The target is an ester cyclase from an Actinomycetes bacterium, and the sequence used here may be just one domain of the protein. The site combines an acidic loop, a methionine-rich loop, a nearby helix and a largely nonpolar stretch toward the C-terminus. The binder is a 66-residue minibinder that meets this surface with two helices. All structures and binding effects here are model predictions, so experiments might tell a different story.

The target sequence is: MSAEGNVGAATRVLDEGFNQGRLEVFDEVCSPDVVTHDPAEQEDVRGIEAQKNRCQMYRTAMPDLEVVVEDAFGSGDRVCTRWTARGTNDGELMGMPPTGKRVEITGNSIDRFDADGKLVETWDQWDNAGFMTQLGLTPEAAAQAG

The starting binder is: SRESLIAMDKYAIRFLERLLREAQRELAAIPDDGAHAEERRAQEAFIRLLEKSLRKVRARLRRRQQ

Co-folded model of the target and the binder:
Amino acid sequence: MSAEGNVGAATRVLDEGFNQGRLEVFDEVCSPDVVTHDPAEQEDVRGIEAQKNRCQMYRTAMPDLEVVVEDAFGSGDRVCTRWTARGTNDGELMGMPPTGKRVEITGNSIDRFDADGKLVETWDQWDNAGFMTQLGLTPEAAAQAG
Amino acid sequence: SRESLIAMDKYAIRFLERLLREAQRELAAIPDDGAHAEERRAQEAFIRLLEKSLRKVRARLRRRQQ
Repeated sequence: MSAEGNVGAATRVLDEGFNQGRLEVFDEVCSPDVVTHDPAEQEDVRGIEAQKNRCQMYRTAMPDLEVVVEDAFGSGDRVCTRWTARGTNDGELMGMPPTGKRVEITGNSIDRFDADGKLVETWDQWDNAGFMTQLGLTPEAAAQAG
Repeated sequence: SRESLIAMDKYAIRFLERLLREAQRELAAIPDDGAHAEERRAQEAFIRLLEKSLRKVRARLRRRQQ
């Protein structure tokens, strides 16, 4: 698969999966051995079902989730996307009740594709601290609610 | 699916347990004096929120596994 084709596949994950909730995109784009390295996660996210579950978790927390791809480019077997995610926390997140807060955070992903054009590895870096702060998952916010 | 919901509950429990441990360590590091009373109360409220959420998810996971 060309670098151009790989950029398309990476973009499909963000648009069809995260924006539209079409989780089948993960079956189409990912290797069964796919792994995502996400600093917000205690352990790497391994396998297609785990990718779907992670995606659905954010969509449940923010039913109006919108991920905008600001930049996307590929070189060799790597793709880089720079994105902005927006949404309102109207659903449960990580077992915590919805806050009603609107969030906007930025991030980027580096994706590695195999020779068959399947996604095998992703490195995410994104504003997790900002996400928690905007959601009010801080001591100050908890004290105000309490 | 039922399997996906169970997986998400297990993930949420691990996440909340880690966050709770971190919050408890942070509380222990806040000086126990009047100058820090507001900060301590805020941290204690945060810990209670995490404990409540953890109890809810654990109970839900038990029901889903039946």

At the outset, helix 1 of the binder lies against target E41, Q42, M57, M94 and M96. Helix 2 runs from target L137, T138, P139, A142 and A143 across to the loop bearing E92, G95 and M96. Each trial makes one or more swaps in the parent, the best design so far, and is judged against it.

Trial 1 is A42I+F46I, both in helix 2. Binder A42 touches target P139, while F46 rests against target L137, T138, P139 and A142. The pair is predicted to weaken binding greatly. The model cannot place the binder with confidence, so there are no new contacts to read. Isoleucine branches at its beta carbon and may fit poorly where a flat ring lay, but either swap could be responsible.

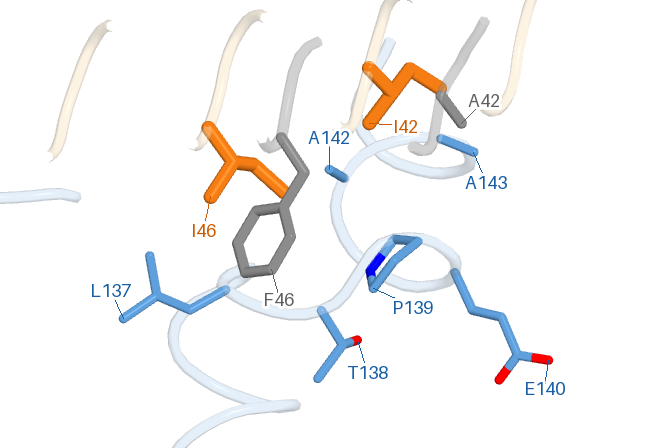
A42I and F46I beside target L137 to E140, A142 and A143, with old side chains in gray, new ones in orange and target residues in blue. Dashes in these pictures mark polar contacts in a single prediction; a bond that most other predictions lack is treated as absent in the text.

Trial 2, S4A+F46L, changes the same phenylalanine along with a helix 1 serine that only grazes target E49 and N53. The predicted effect is neutral, and the parent stays. Binder A4 makes no lasting contact, L46 keeps target T138, P139 and A142 but loses L137, and binder L19 picks up target M132. Leucine seems able to cover enough of this nonpolar patch to stand in for the ring.

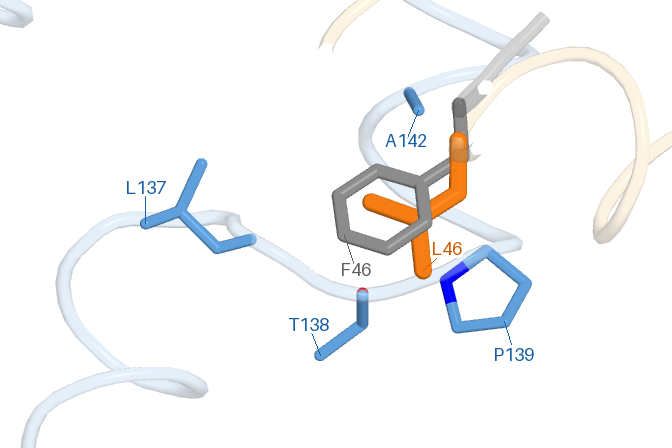
F46L with target L137, T138, P139 and A142.

In trial 3, M8N+A42E replaces a helix 1 methionine lying on target M57 and the alanine next to target P139. Predicted affinity is about the same, so neither swap is kept. Binder N8 gives up M57 and only brushes target N53. Binder E42 reaches target P139, E140 and A143, although it brings its negative charge close to that of E140. Gains and losses may cancel, or both may be small.

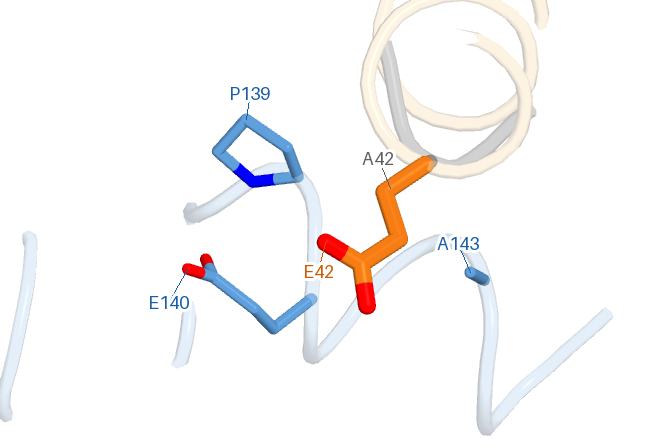
A42E with target P139, E140 and A143.

Trial 4 tests V57E alone, at a helix 2 position where valine sits against target G95. The swap is predicted to be deleterious, and no reliable binding arrangement emerges. Glycine has no side chain, so the valine is meeting the loop's backbone. A carboxylate is probably costly to shield from water there, and it may also be repelled by target E92.

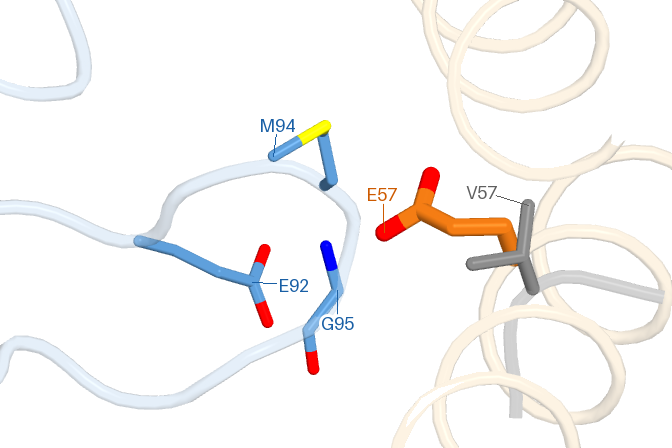
V57E with target E92, M94 and G95.

Trial 5 is S53F, one helical turn away, where the binder's serine touches target M96. This design outperforms the parent in silico and replaces it. Binder F53 keeps M96 and extends to target P97. Aromatic rings pair well with both methionine and proline, so the likely benefit is burial of nonpolar surface that serine is too small to cover.

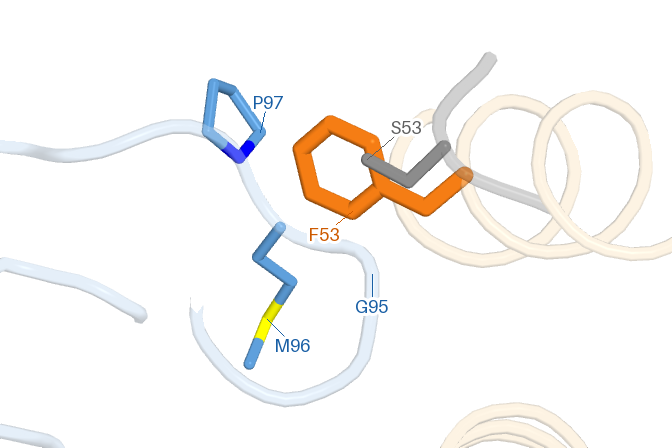
S53F with target G95, M96 and P97.

Trial 6 makes L49S+V57R in helix 2. Binder L49 has only marginal contact with target A142, and V57 lies on target G95. Predicted affinity is far lower, and the binder's placement becomes uncertain. With both charges now tried at position 57, a long charged side chain looks a poorer match for this spot than compact valine. L49S may share the blame, since it exchanges a good helix former for a weaker, polar one.

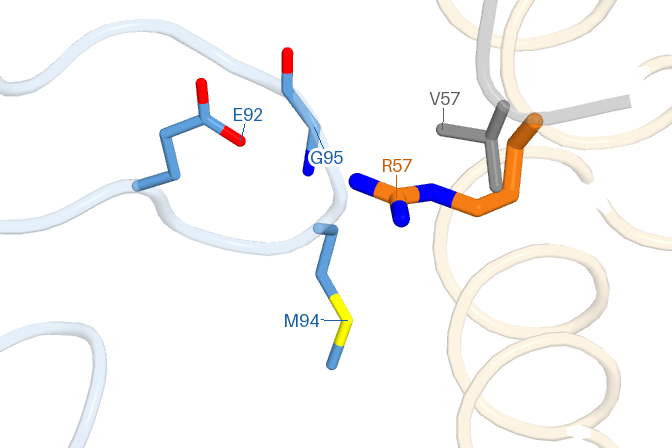
V57R with target E92, M94 and G95.

Trial 7 combines R18I+F46L. In helix 1 of the parent, R18 hydrogen bonds to the backbone of target P39, A40 and E41 and leans on Q42, while F46 covers the patch around target P139. The combination is predicted to be neutral and is not retained. Binder I18 keeps only Q42, L46 again loses L137, and binder F15 gains target M132. The arginine's hydrogen bonds appear dispensable, perhaps because they do little more than replace bonds to water.

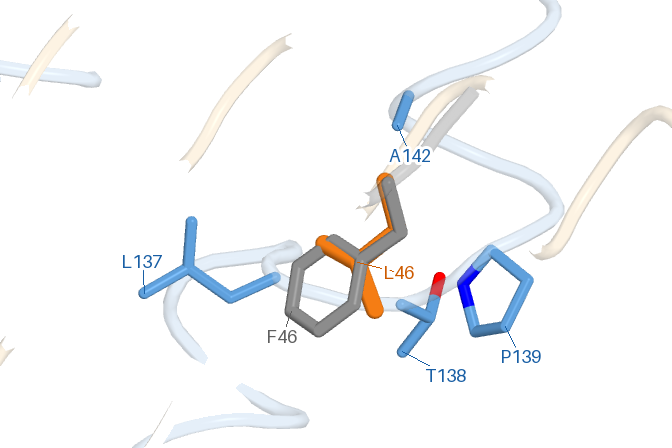
F46L shown against target L137, T138, P139 and A142.

Trial 8, R14M+R21E, alters two helix 1 arginines that each skim target Q42. Predicted binding hardly moves, and the parent is unchanged. Binder M14 settles against target Q42 and E43, whereas E21 has no persistent partner. These positions probably lie at the rim of the interface, where an added contact need not bring an advantage.

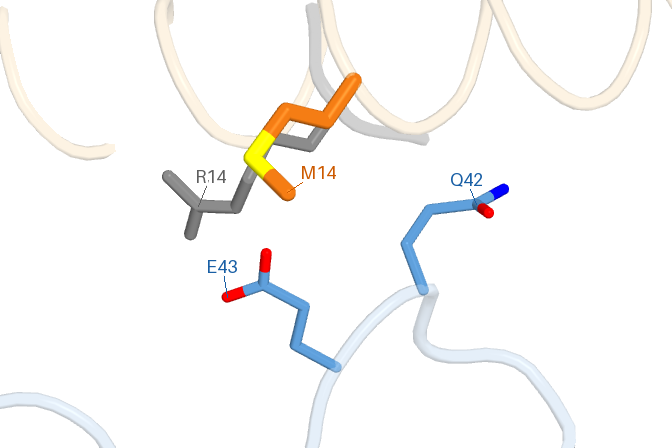
R14M with target Q42 and E43.

Trial 9 is R18S+A42E, changing the arginine bonded to the target's acidic loop and the alanine on target P139. The pair is predicted to strengthen binding, and both swaps enter the parent. Binder S18 retains target Q42 without the backbone hydrogen bonds. Binder E42 contacts target P139, E140 and A143, still with like charges close together, and binder M8 gains target N53. Broader coverage by the glutamate may help, as may a smaller residue at 18. Neither can take the credit alone, particularly as A42E gave no net gain alongside M8N.

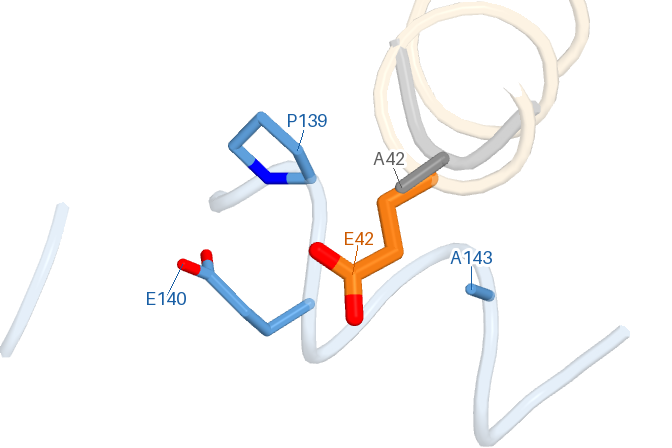
A42E shown against target P139, E140 and A143.

Trial 10 makes the single swap Q43M in helix 2, where the binder's glutamine just reaches target P139. The design performs like the parent in silico and is set aside. Binder M43 makes fuller contact with the proline, but that surface may be too peripheral to matter.

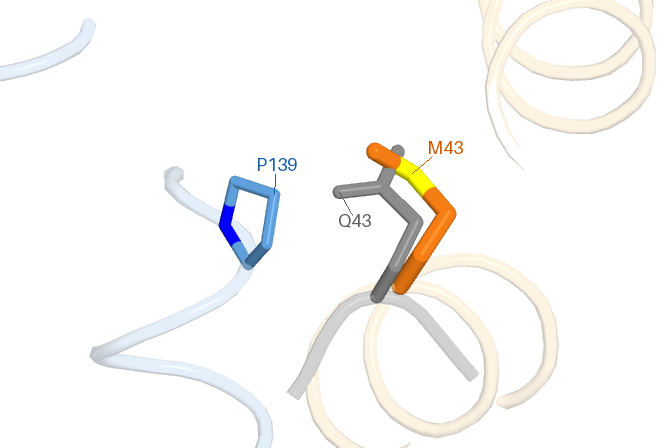
Q43M with target P139.

Trial 11 is F46V, with no other change, at the ring that spans target L137, T138, P139 and A142. The predicted effect is strongly negative, and the model no longer finds a dependable fit. Here the loss belongs to position 46 alone. Valine is short and beta-branched, so it probably leaves the patch uncovered and supports the helix less well. Branching would also fit the result with isoleucine and the tolerance of leucine, which forks farther from the backbone.

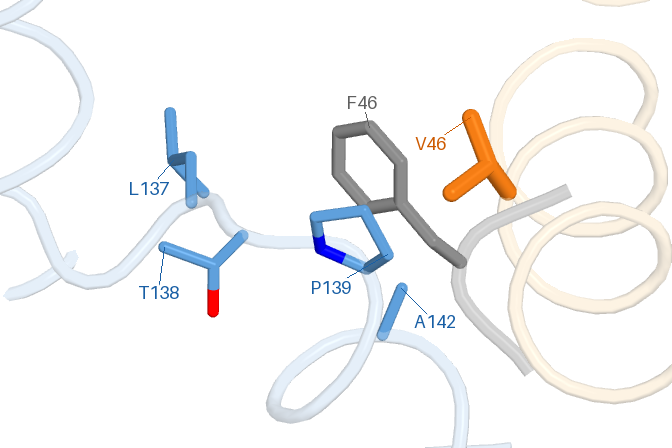
F46V with target L137, T138, P139 and A142.

In trial 12, Q43E puts an acid in place of the binder glutamine at the edge of target P139. The swap is predicted to be neutral and is not carried forward. Binder E43 makes the same faint contact. Since amide, acid and methionine all perform alike, this side chain probably remains largely exposed to solvent.

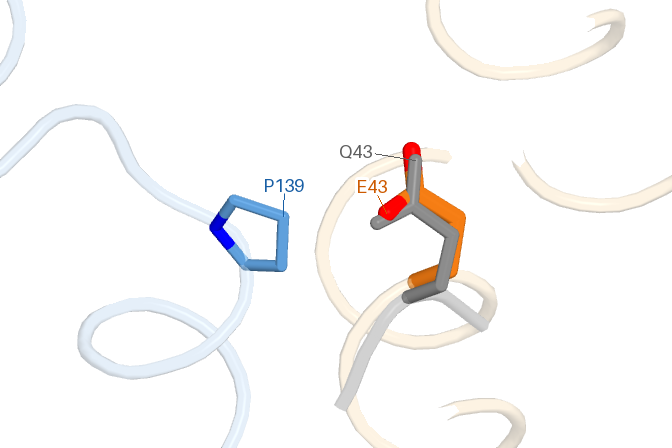
Q43E with target P139.

Trial 13 is S18V+Q43S. Binder S18 touches target Q42, and binder Q43 lightly meets target P139. This variant underperforms in silico. Both new residues keep those contacts, and binder F15 adds target M132, so the contacts do not explain the decline. Valine and serine are both modest helix formers, which might contribute, but the two effects cannot be separated.

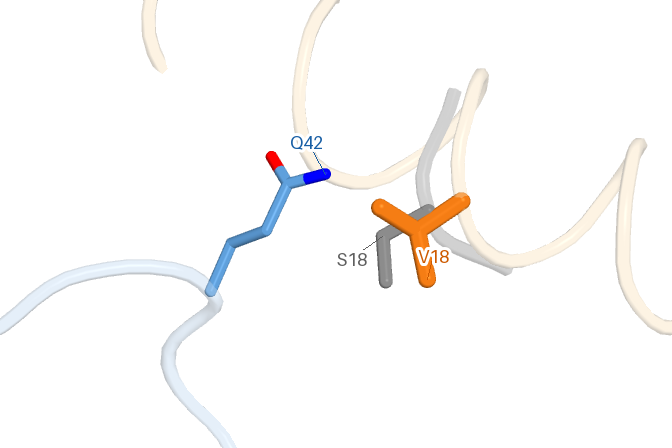
S18V with target Q42.

Trial 14 makes F15Y+S18A in helix 1, where F15 rests on target M94 and S18 on target Q42. Predicted affinity is essentially unchanged, and the parent stands. Binder Y15 and A18 keep the same partners. Both swaps are conservative, and preserving a ring at 15 and a small residue at 18 seems to be sufficient.

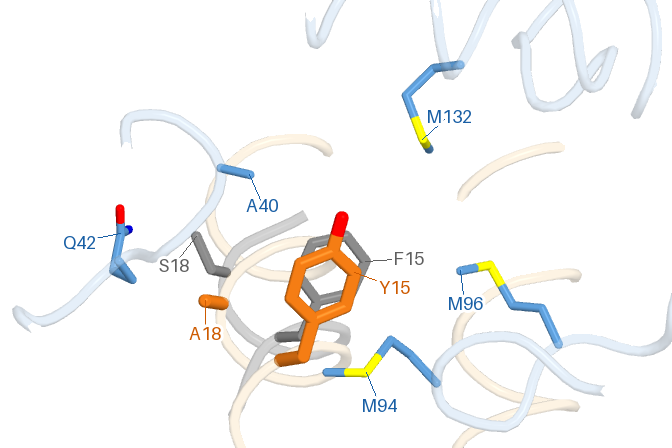
F15Y and S18A with target A40, Q42, M94, M96 and M132.

Trial 15, Y11M+L50F, changes one residue in each helix. Binder Y11 hydrogen bonds to target E41 and lies against E41, R54, M57 and M94, while L50 has no stable contact with the target. Predicted affinity is much higher, and this design becomes the parent. Binder M11 keeps E41, M57 and M94 but loses the hydrogen bond and R54, and F50 just brushes target M96. Elsewhere, binder S4 gains a hydrogen bond to target N53, and binder R14 settles on target Q42 and E43. Flexible methionine may let helix 1 seat more snugly, while phenylalanine may fill space between the helices. The benefit can be assigned only to the pair.

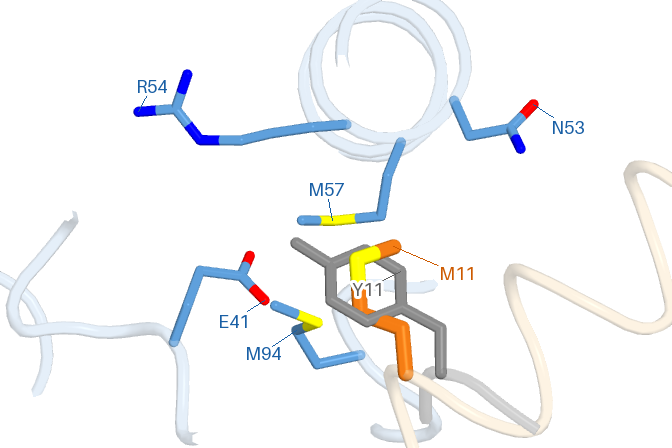
Y11M with target E41, N53, R54, M57 and M94.

Trial 16 is F46Y+K56R in helix 2. Binder F46 covers its usual patch around target P139, and K56 has no consistent target partner. The predicted effect is neutral, so the parent is kept. Binder Y46 preserves the ring's contacts and hydrogen bonds to the backbone of target L137. R56 bonds to the backbone of target G95 and touches P97, and binder L16 gains G95. The new hydrogen bonds may only repay the cost of removing water from these polar groups.

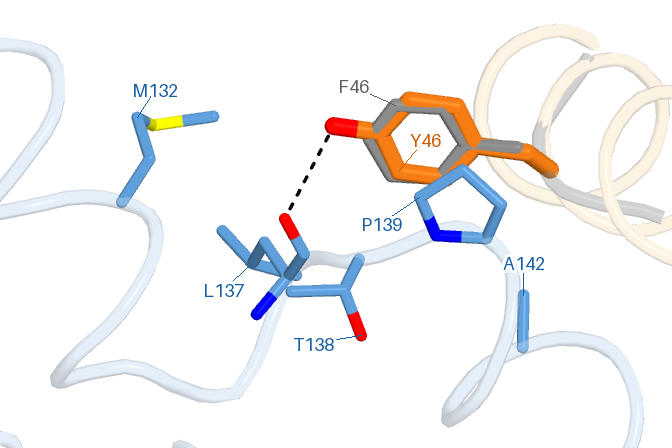
F46Y with target M132, L137, T138, P139 and A142.

Trial 17 makes F15E+L16M in helix 1, where F15 lies on target M94 and M96 and L16 on M96. The pair is predicted to be highly deleterious. Binder E15 touches target E41, Q42 and M94 and hydrogen bonds to the Q42 backbone, but its charge sits close to that of E41. M16 only grazes target M94, so both positions lose M96. Binder F50 gains target M96 and L137, while binder M11, R14 and L19 lose target E41, Q42 and M132, respectively. Charge repulsion and lost nonpolar cover are likely causes, though neither swap is tested alone.

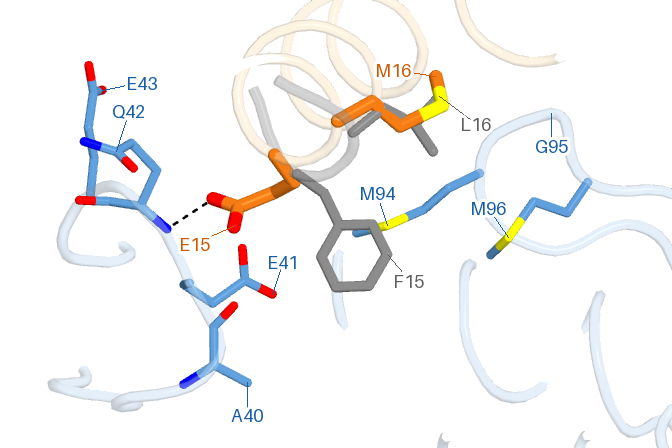
F15E and L16M with target A40 to E43 and M94 to M96.

The best design overall is the one from trial 15, which carries Y11M+R18S+A42E+L50F+S53F. It far outperforms the starting binder in silico, and its interface is predicted with confidence.

Its sequence is: SRESLIAMDKMAIRFLESLLREAQRELAAIPDDGAHAEERREQEAFIRLFEKFLRKVRARLRRRQQ

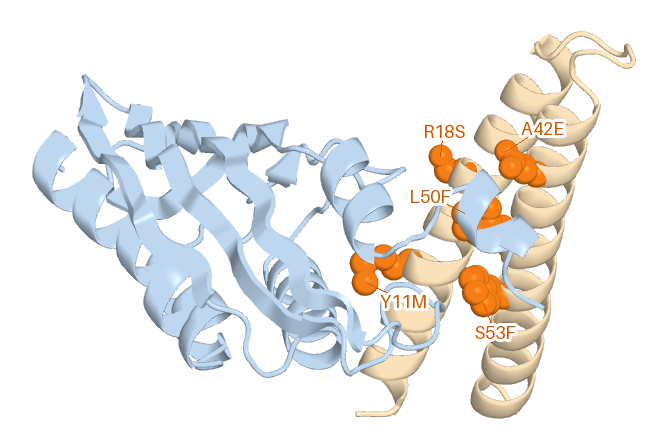
The final complex, with the target in pale blue, the binder in pale orange and side chains that differ from the start as orange spheres.

Against this target, the predictions favor nonpolar coverage of the methionine-rich surface. Binder M8, M11, A12, F15 and L16 together cover target M57, M94 and M96, while an aromatic residue at binder 53 spans target M96 and P97. Methionine at binder 11 is favored together with phenylalanine at 50, and position 15 accepts phenylalanine or tyrosine. Binder 46 needs a large hydrophobic side chain for the patch around target P139, with phenylalanine, tyrosine and leucine all serving. Binder 57 does best as compact, uncharged valine against target G95.

Polar contacts border these patches, with binder S4 bonding to target N53, and binder R14 and R60 forming salt bridges to target E43 and E92. A small residue suits binder 18, where serine is favored together with glutamate at 42, and binder 43 accepts varied side chains. The predictions argue against beta-branched residues at binder 46, charge at 57, and probably an acid at 15 beside target E41. They also give little reason to pursue extra hydrogen bonds for their own sake, least of all at the expense of nonpolar fit.